# Reshaping a nanobody against a DUF4258 protein

The target was a DUF4258 domain-containing protein from Rubrobacteraceae, possibly a single domain of it: MRKLRGMKITFLPHALEQMSKRGISEDEARAALEEADEEGAANLGRLYAQKRFGRRRIRVIYNQGADEAVVVSVMLRRREGGA

The starting binder was this nanobody: QVQLQESGGGLVAAGGSLRLSCAASGNTGSINDMGWYRQAPGKERELVASILIYGYISYADSVKGRFTISRDNAKNTVYLAMASLKPEDTAVYYCAAVVHRLSRDIDDFVEDTLYWGQGTQVTVSS

A model of the two together, with the target as the first chain:
């Protein structure tokens, strides 16, 4: 069970721009945070949470505060090799 | 490529103040986030403060209320104003920058690249 379930999530403007450009819905980004398949440390004290959605992997980069997660960046990866 | 150069370190008495600067050069238009780490002798490097391109700021608990990070995007420079310095603040201070490349392809994975400066020594005497 992920520690972010039920936490307030705030998306910074850059993250919203990246979601719009990449066709990532708020529901998908929230699911990556709340139901991550993989998570870990990122640069400058940030965290990442990542979830697979079929052929797509969505990685959310965020700062964790006491009562909210602040999403800084959202990344998209597809399976390579055409599978 | 991004190069980072720190300045402003030195010797200061306890209770004193210093201001560190870090100037970025090279492909600086790609820098989203900047920050400061420090490493004392025999210890691991630790995050001190970070600032995002839109001004979101985070500090280590040990420096809250004493240190202030700021950023001049026009000069591609980040600053660390250090006040009420203590001997335990003695360390080499490193500037760091993170580049977040936006992909032109919706199916591409954007990776972070972390760049480091050379470090500047801060020594706080009792």
């Amino acid at each position: 069970m992920r520690k972010l379930r039920g936490m307030k999530i705030t998306f910074l403007p850059h993250a919203l721009e990246q979601m719009s450009k990449r066709g990532i819905s708020e529901d998908e980004a929230r699911a990556a945070l709340e139901e991550a398949d993989e998570e870990g440390a990122a640069n400058l004290g940030r965290l990442y949470a990542q979830k697979r959605f079929g052929r797509r992997r969505i990685r959310v980069i965020y700062n964790q505060g006491a009562d909210e997660a602040v999403v800084v960046s959202v990344m998209l990866r597809r399976r390579e090799g055409g599978a | 490529q991004v190069q980072l150069q720190e300045s402003g370190g030195g010797l200061v008495a306890a209770g004193g103040s210093l201001r560190l600067s870090c100037a970025a050069s090279g492909n600086t238009g790609s820098i989203n986030d900047m920050g400061w780490y420090r490493q004392a002798p025999g210890k691991e490097r630790e995050l001190v403060a970070s600032i995002l391109i839109y001004g979101y700021i985070s500090y280590a608990d040990s420096v809250k209320g004493r240190f202030t990070i700021s950023r001049d995007n026009a000069k591609n420079t980040v600053y660390l104003a250090m006040a009420s310095l203590k001997p335990e603040d003695t360390a080499v201070y490193y500037c760091a920058a993170v580049v977040h490349r936006l992909s032109r392809d919706i199916d591409d994975f954007v990776e972070d690249t972390l760049y480091w400066g050379q470090g500047t020594q801060v020594t706080v005497s009792s």

The target site spanned helical residues P13, H14 and R22, strand residues N43, R46, N63, V70, V72, S73 and M75 to R77, and loop residues L12, L44, G45 and R78. Numbering runs sequentially along each chain, without an antibody scheme.

All the structures and binding outcomes here were computed, and none was measured. Each mutant was built from, and compared with, the best design so far, called the reference.

## 1. F109Y

We began in CDR3, adding a hydroxyl to F109. The starting nanobody had no reliable pose, so the old contacts were unknown. Predicted affinity hardly moved, and the reference stayed. Y109 lay against target R77, apparently to little benefit.

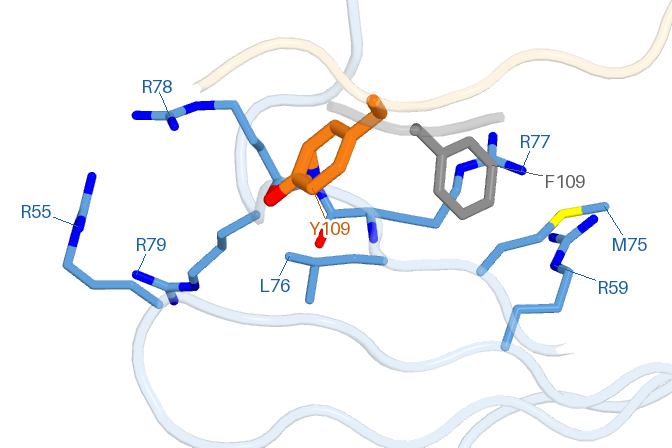
F109Y near target M75 to R79, with the old side chain gray, the new one orange and target residues blue. Here and below, any dashes link polar atoms that lie close in one sampled model; the text counts only contacts that most of the models share.

## 2. L52Y

In CDR2, L52, likewise without known contacts, became tyrosine. This mutant was more likely to bind, by the model, and became the reference. Y52 packed against target H14 and V72 and hydrogen-bonded to the V72 backbone. A broad ring with a polar tip probably helped settle the pose.

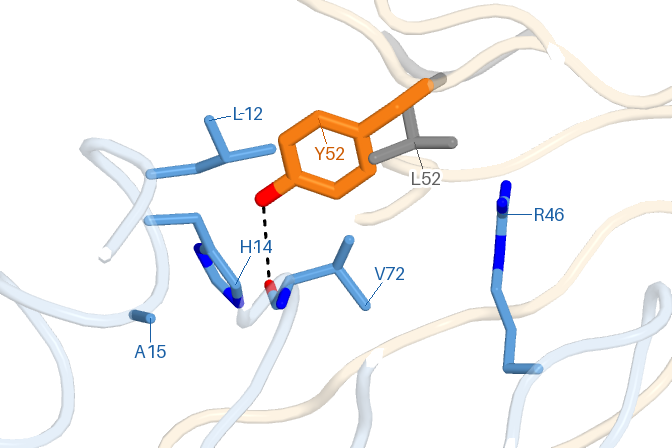
L52Y with target L12, H14, A15, R46 and V72.

## 3. S103D

S103 in CDR3, which had no consistent target contact, became aspartate. The mutant scored level with the reference and was set aside. D103 formed a salt bridge with target R79, but an exposed charge pair may barely repay the cost of shedding water.

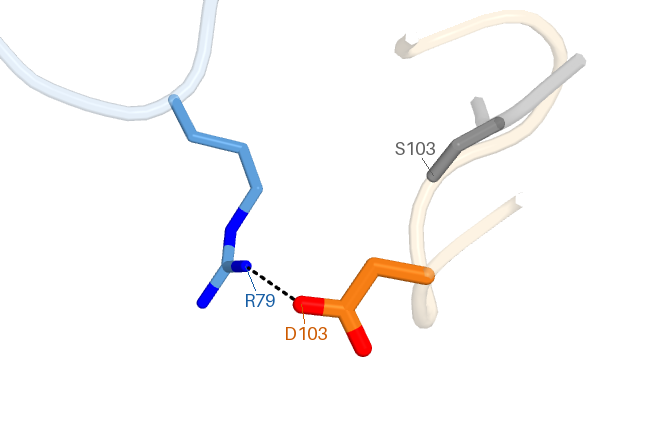
S103D and target R79, with the old binder laid onto the new pose.

## 4. Y54D

Back in CDR2, Y54 rested on target P13 and was replaced by aspartate. Predicted affinity rose sharply, giving a new reference.

D54 packed against target L12 and H14 and hydrogen-bonded to the H14 backbone. Binder I53 also reached target H14, and F109 reached target R78, although Y52 lost its backbone bond. Aspartate often suits the free backbone NH groups where a helix begins, a plausible explanation here.

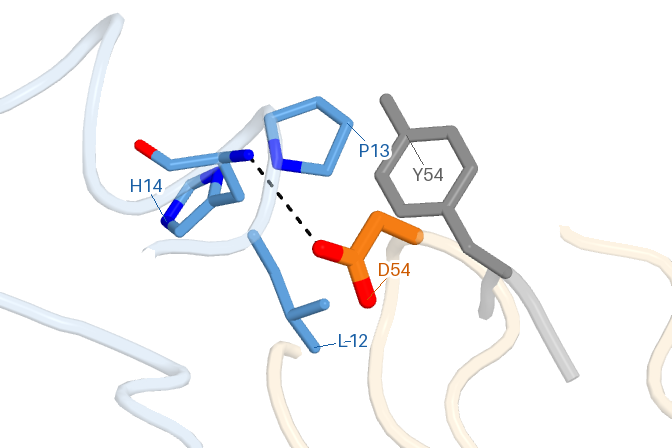
Y54D beside target L12, P13 and H14.

## 5. S58N

S58, a CDR2 residue grazing target N63, became asparagine. Predicted affinity was essentially unchanged, so serine stayed. N58 only brushed target L44, G45, R46 and N63. Binder S50 gained packing and a backbone hydrogen bond at target L44, without evident benefit.

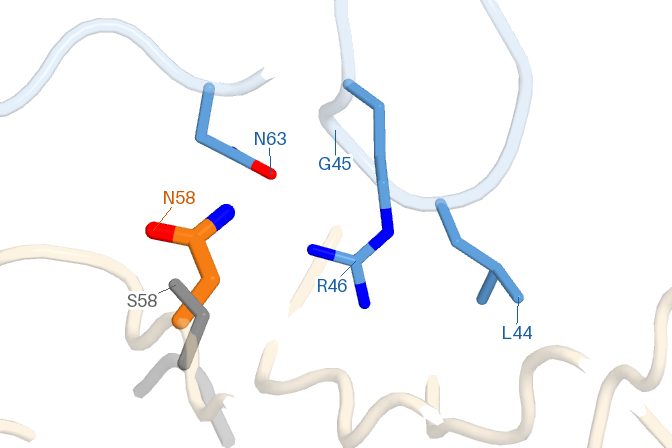
S58N with target L44, G45, R46 and N63.

## 6. A96I

At the base of CDR3, A96 lightly touched target L44 and was enlarged to isoleucine. The mutant scored far below the reference and was dropped. I96 did pack on L44, but F109 lost target R78, and the V110 backbone lost its hydrogen bond to target R77. The added bulk may have displaced the loop.

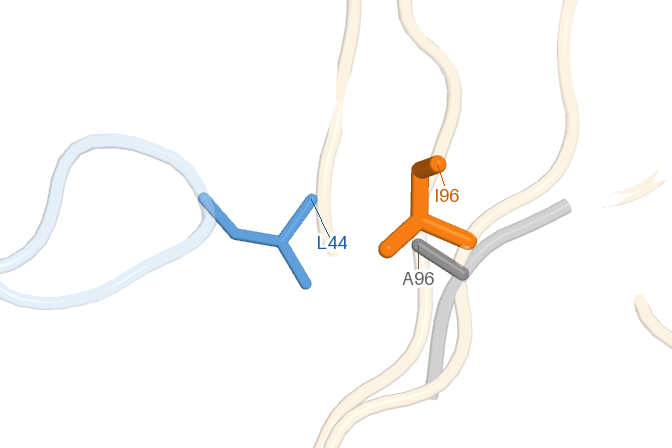
A96I beside target L44.

## 7. S50F

S50 in CDR2 hydrogen-bonded to target R46 and was exchanged for phenylalanine. By the model, this mutant was much less likely to bind, and it was discarded. No dependable pose emerged. The ring could not keep the hydrogen bond and probably crowded the site.

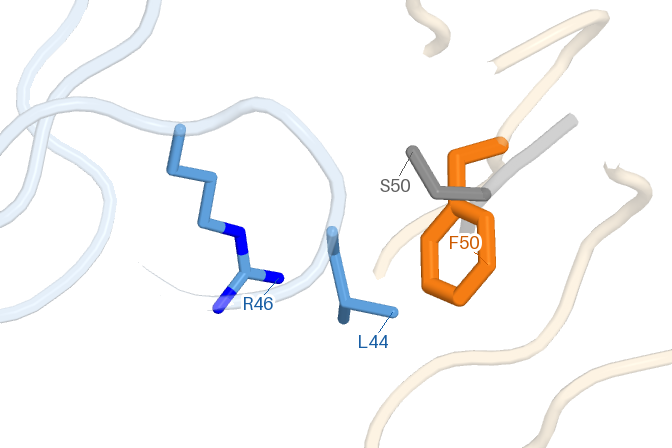
S50F with target L44 and R46.

## 8. S50D

The same serine, partner to target R46, next became aspartate. Predicted affinity fell steeply, and S50 remained. Again the pose was uncertain. Opposite charge was no guarantee of a fit with arginine: together, the two mutants suggested a need for something small and neutral.

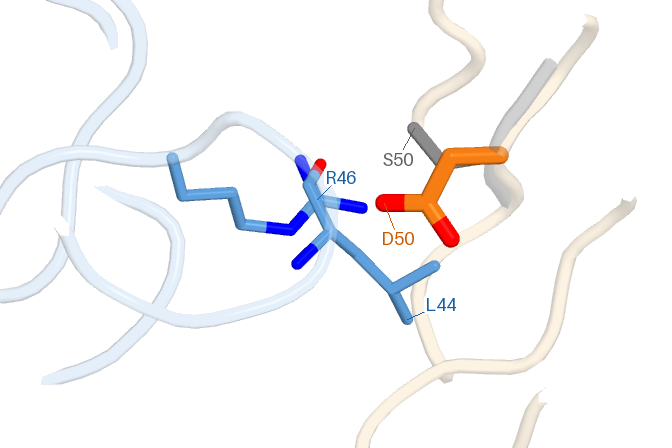
S50D near target L44 and R46, with the mutant laid onto the earlier design's pose.

## 9. D112E

D112 in CDR3, in faint contact with target N43 and R77, was lengthened to glutamate. The mutant scored above the reference and replaced it. E112 packed on target M75, while Y52 gained a hydrogen bond to target S73. Since the charge was unchanged, the extra reach probably mattered.

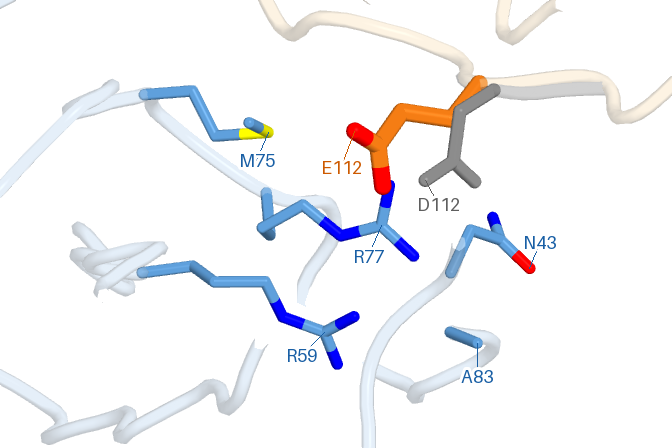
D112E with target N43, R59, M75, R77 and A83.

## 10. F109Y

F109, now lying against target R77 and R78, again became tyrosine. The model found binding about equally likely, and phenylalanine stayed. Y109 kept both contacts and added target L76, while Y52 lost its packing on target R46. The hydroxyl seemed to offer no net advantage.

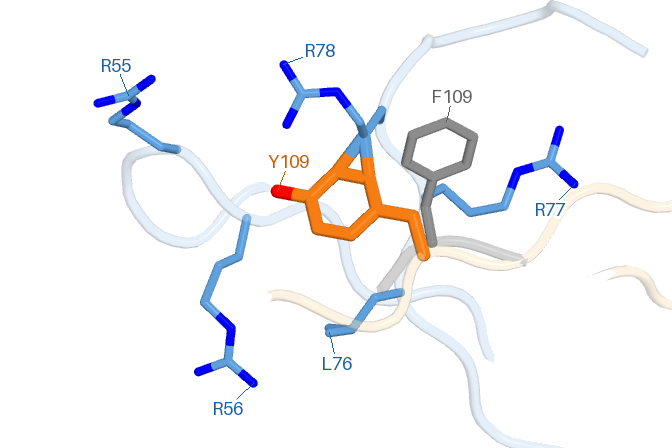
F109Y with target R55, R56, L76, R77 and R78.

## 11. H100K

H100 in CDR3 skimmed target S73 and M75 and was changed to lysine. Predicted affinity fell, so the change was dropped. K100 made a hydrogen bond to S73, which left the decline unexplained by contacts. A flexible positive side chain may have been a poor match for this arginine-rich target.

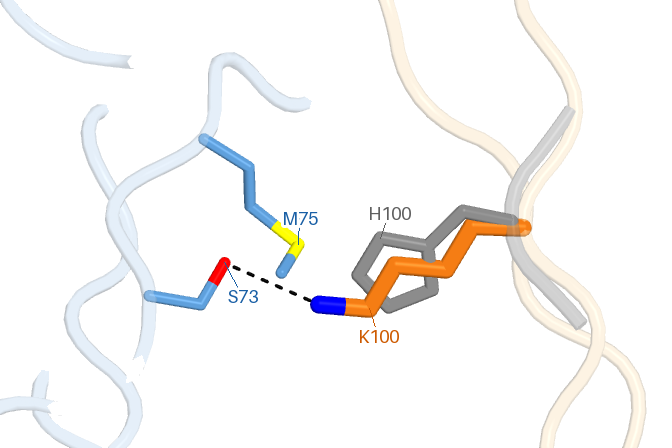
H100K beside target S73 and M75.

## 12. V110L

V110 in CDR3 packed on target M75, while its backbone hydrogen-bonded to the target L76 backbone and to R77. With leucine there, the mutant scored below the reference and was not kept. L110 retained the packing but lost both bonds, suggesting that a longer side chain held the loop away from the target strand.

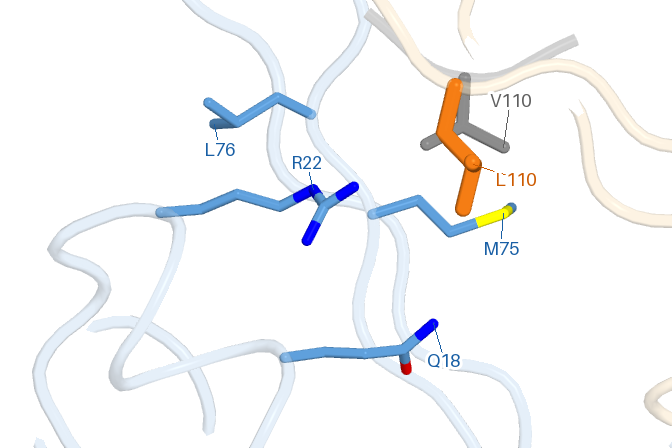
V110L with target Q18, R22, M75 and L76.

## 13. D108R

D108, a CDR3 residue only just touching target R22 and L76, became arginine. Predicted affinity held roughly steady, and the reference stood. R108 was equally peripheral, which may explain why reversing the charge mattered so little.

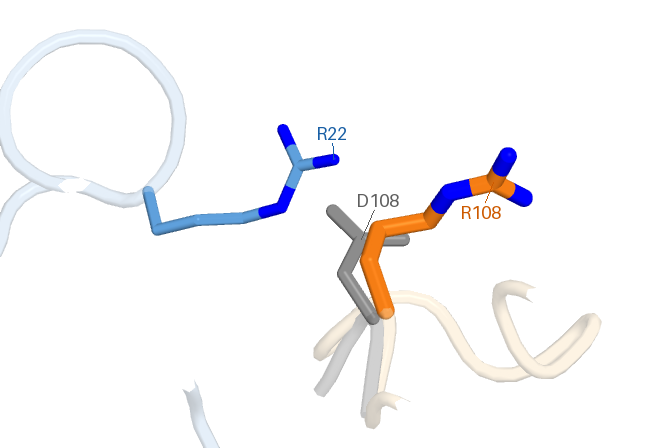
D108R near target R22.

## 14. Y56M

Y56 in CDR2 covered target L12, N63, V70 and V72 and was replaced by methionine. The mutant scored about even with the reference and was left behind.

M56 covered the same patch, and its backbone hydrogen-bonded to target R46. Elsewhere, binder S50 gained contacts with target L44, while Y52 and D54 loosened their hold on target H14. This largely greasy patch seemed to accept either large side chain.

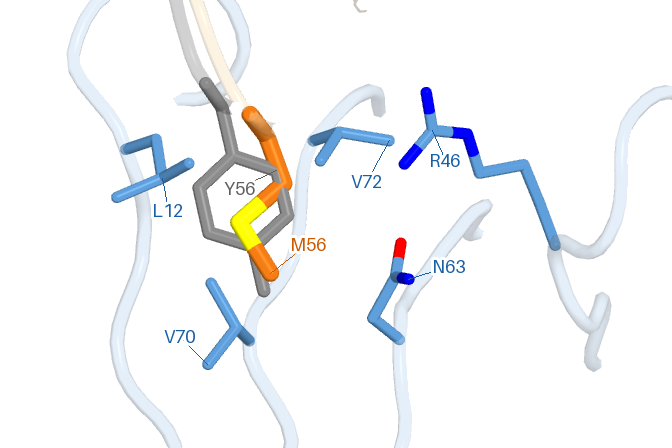
Y56M with target L12, R46, N63, V70 and V72.

## 15. D108R and V110A

Two CDR3 changes came together. D108, which grazed target R22 and L76, became arginine. V110, which packed on target M75 and bonded through its backbone to L76 and R77, became alanine. Predicted affinity rose, and both entered the reference.

A110 preserved valine's contacts, and R108 packed against R22. Binder V98 gained target L44, and H100 settled onto M75. Because D108R alone had been neutral, the gain pointed to V110A or to the pairing; alanine was never tried alone. A smaller residue may have let the loop sit closer, consistent with the leucine result.

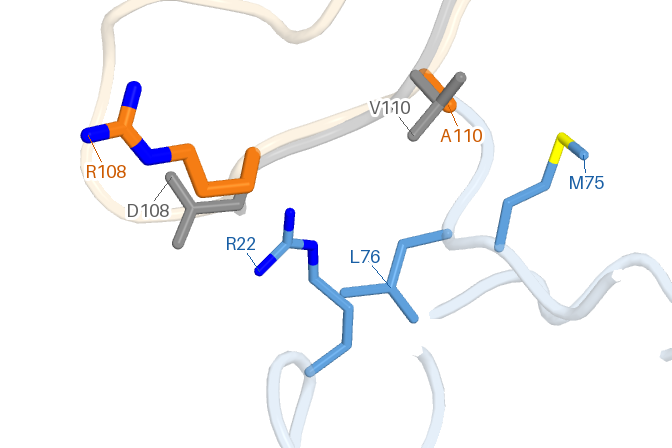
D108R and V110A with target R22, M75 and L76.

## 16. N32R

In CDR1, N32 made slight contact with target H14 and became arginine. The mutant was far less likely to bind, by the model, and was rejected.

R32 packed on H14, and Y52 and E112 gained hydrogen bonds. However, Y56 lost target V72, R108 lost target R22, and F109 lost target R78. Accommodating the long cation may have shifted the whole binder.

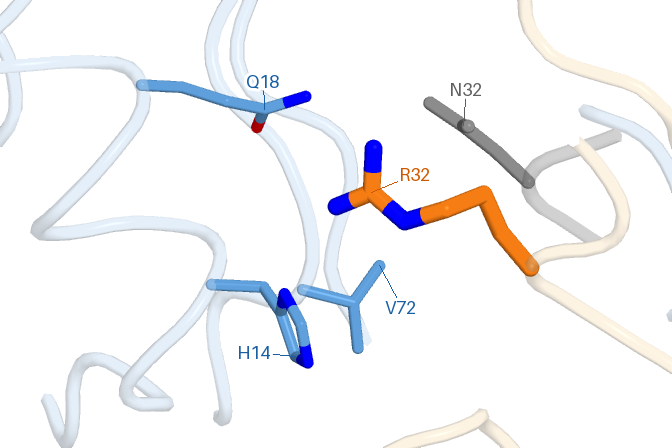
N32R with target H14, Q18 and V72.

## 17. F109Y

F109, by now packed on target L76, R77 and R78, became tyrosine once more. The mutant scored alongside the reference, which was retained. Y109 touched the same residues, suggesting that the ring supplied the contact and the hydroxyl was dispensable.

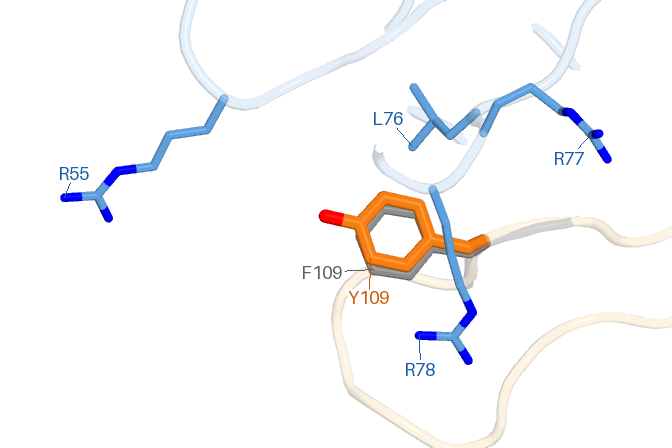
F109Y with target R55, L76, R77 and R78.

## 18. Y52A

Y52 in CDR2, resting against target H14 and V72, was trimmed to alanine. Predicted affinity fell, and tyrosine stayed. A52 kept V72 but lost H14, and new contacts from binder S50, D54 and S58 did not compensate. As with the original leucine, a smaller side chain apparently spanned this surface less well.

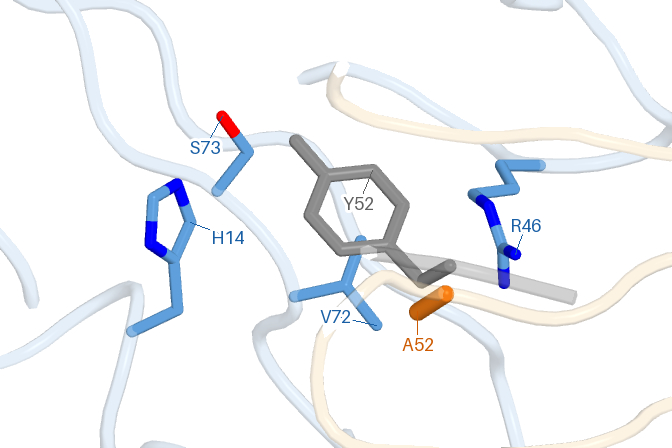
Y52A with target H14, R46, V72 and S73.

## What the predictions favored

The best design was mutant 15, carrying L52Y, Y54D, D108R, V110A and D112E. It scored far above the start and had a confidently modelled interface.

Its sequence was: QVQLQESGGGLVAAGGSLRLSCAASGNTGSINDMGWYRQAPGKERELVASIYIDGYISYADSVKGRFTISRDNAKNTVYLAMASLKPEDTAVYYCAAVVHRLSRDIDRFAEETLYWGQGTQVTVSS

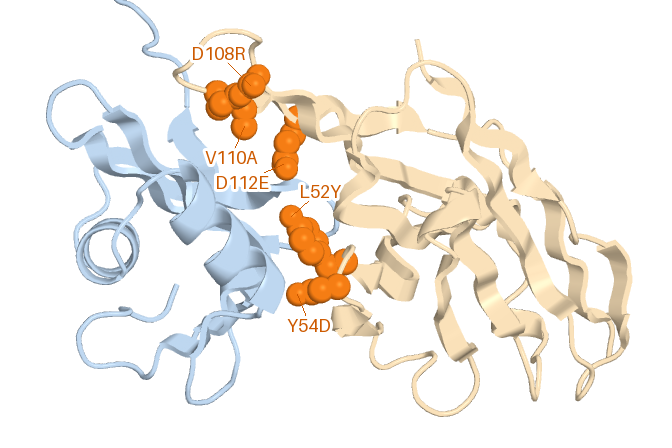
The final complex, with the target pale blue, the binder pale orange and side chains differing from the start shown as orange spheres.

In CDR2, the predictions favored a broad aromatic at 52 spanning target H14 and V72, with I53 and a short, acidic D54 also against H14. Position 56 accepted tyrosine or methionine over target L12, V70 and V72.

Target L44 was surrounded by binder D33, V98 and framework residues Y37 and L47, while target R46 made a salt bridge with D33 and a hydrogen bond with S50. Of these, only S50 was varied, and the small, neutral serine fared best.

In CDR3, the model preferred a small residue at 110, here alongside R108, with its backbone bonded to target L76 and R77. It also favored glutamate at 112 and histidine at 100 against target M75, and accepted either phenylalanine or tyrosine at 109.

The predictions argued against bulk at 96 and 110, a ring or negative charge at 50, and long cations at 32 and 100. A new contact counted for little when established ones were lost elsewhere.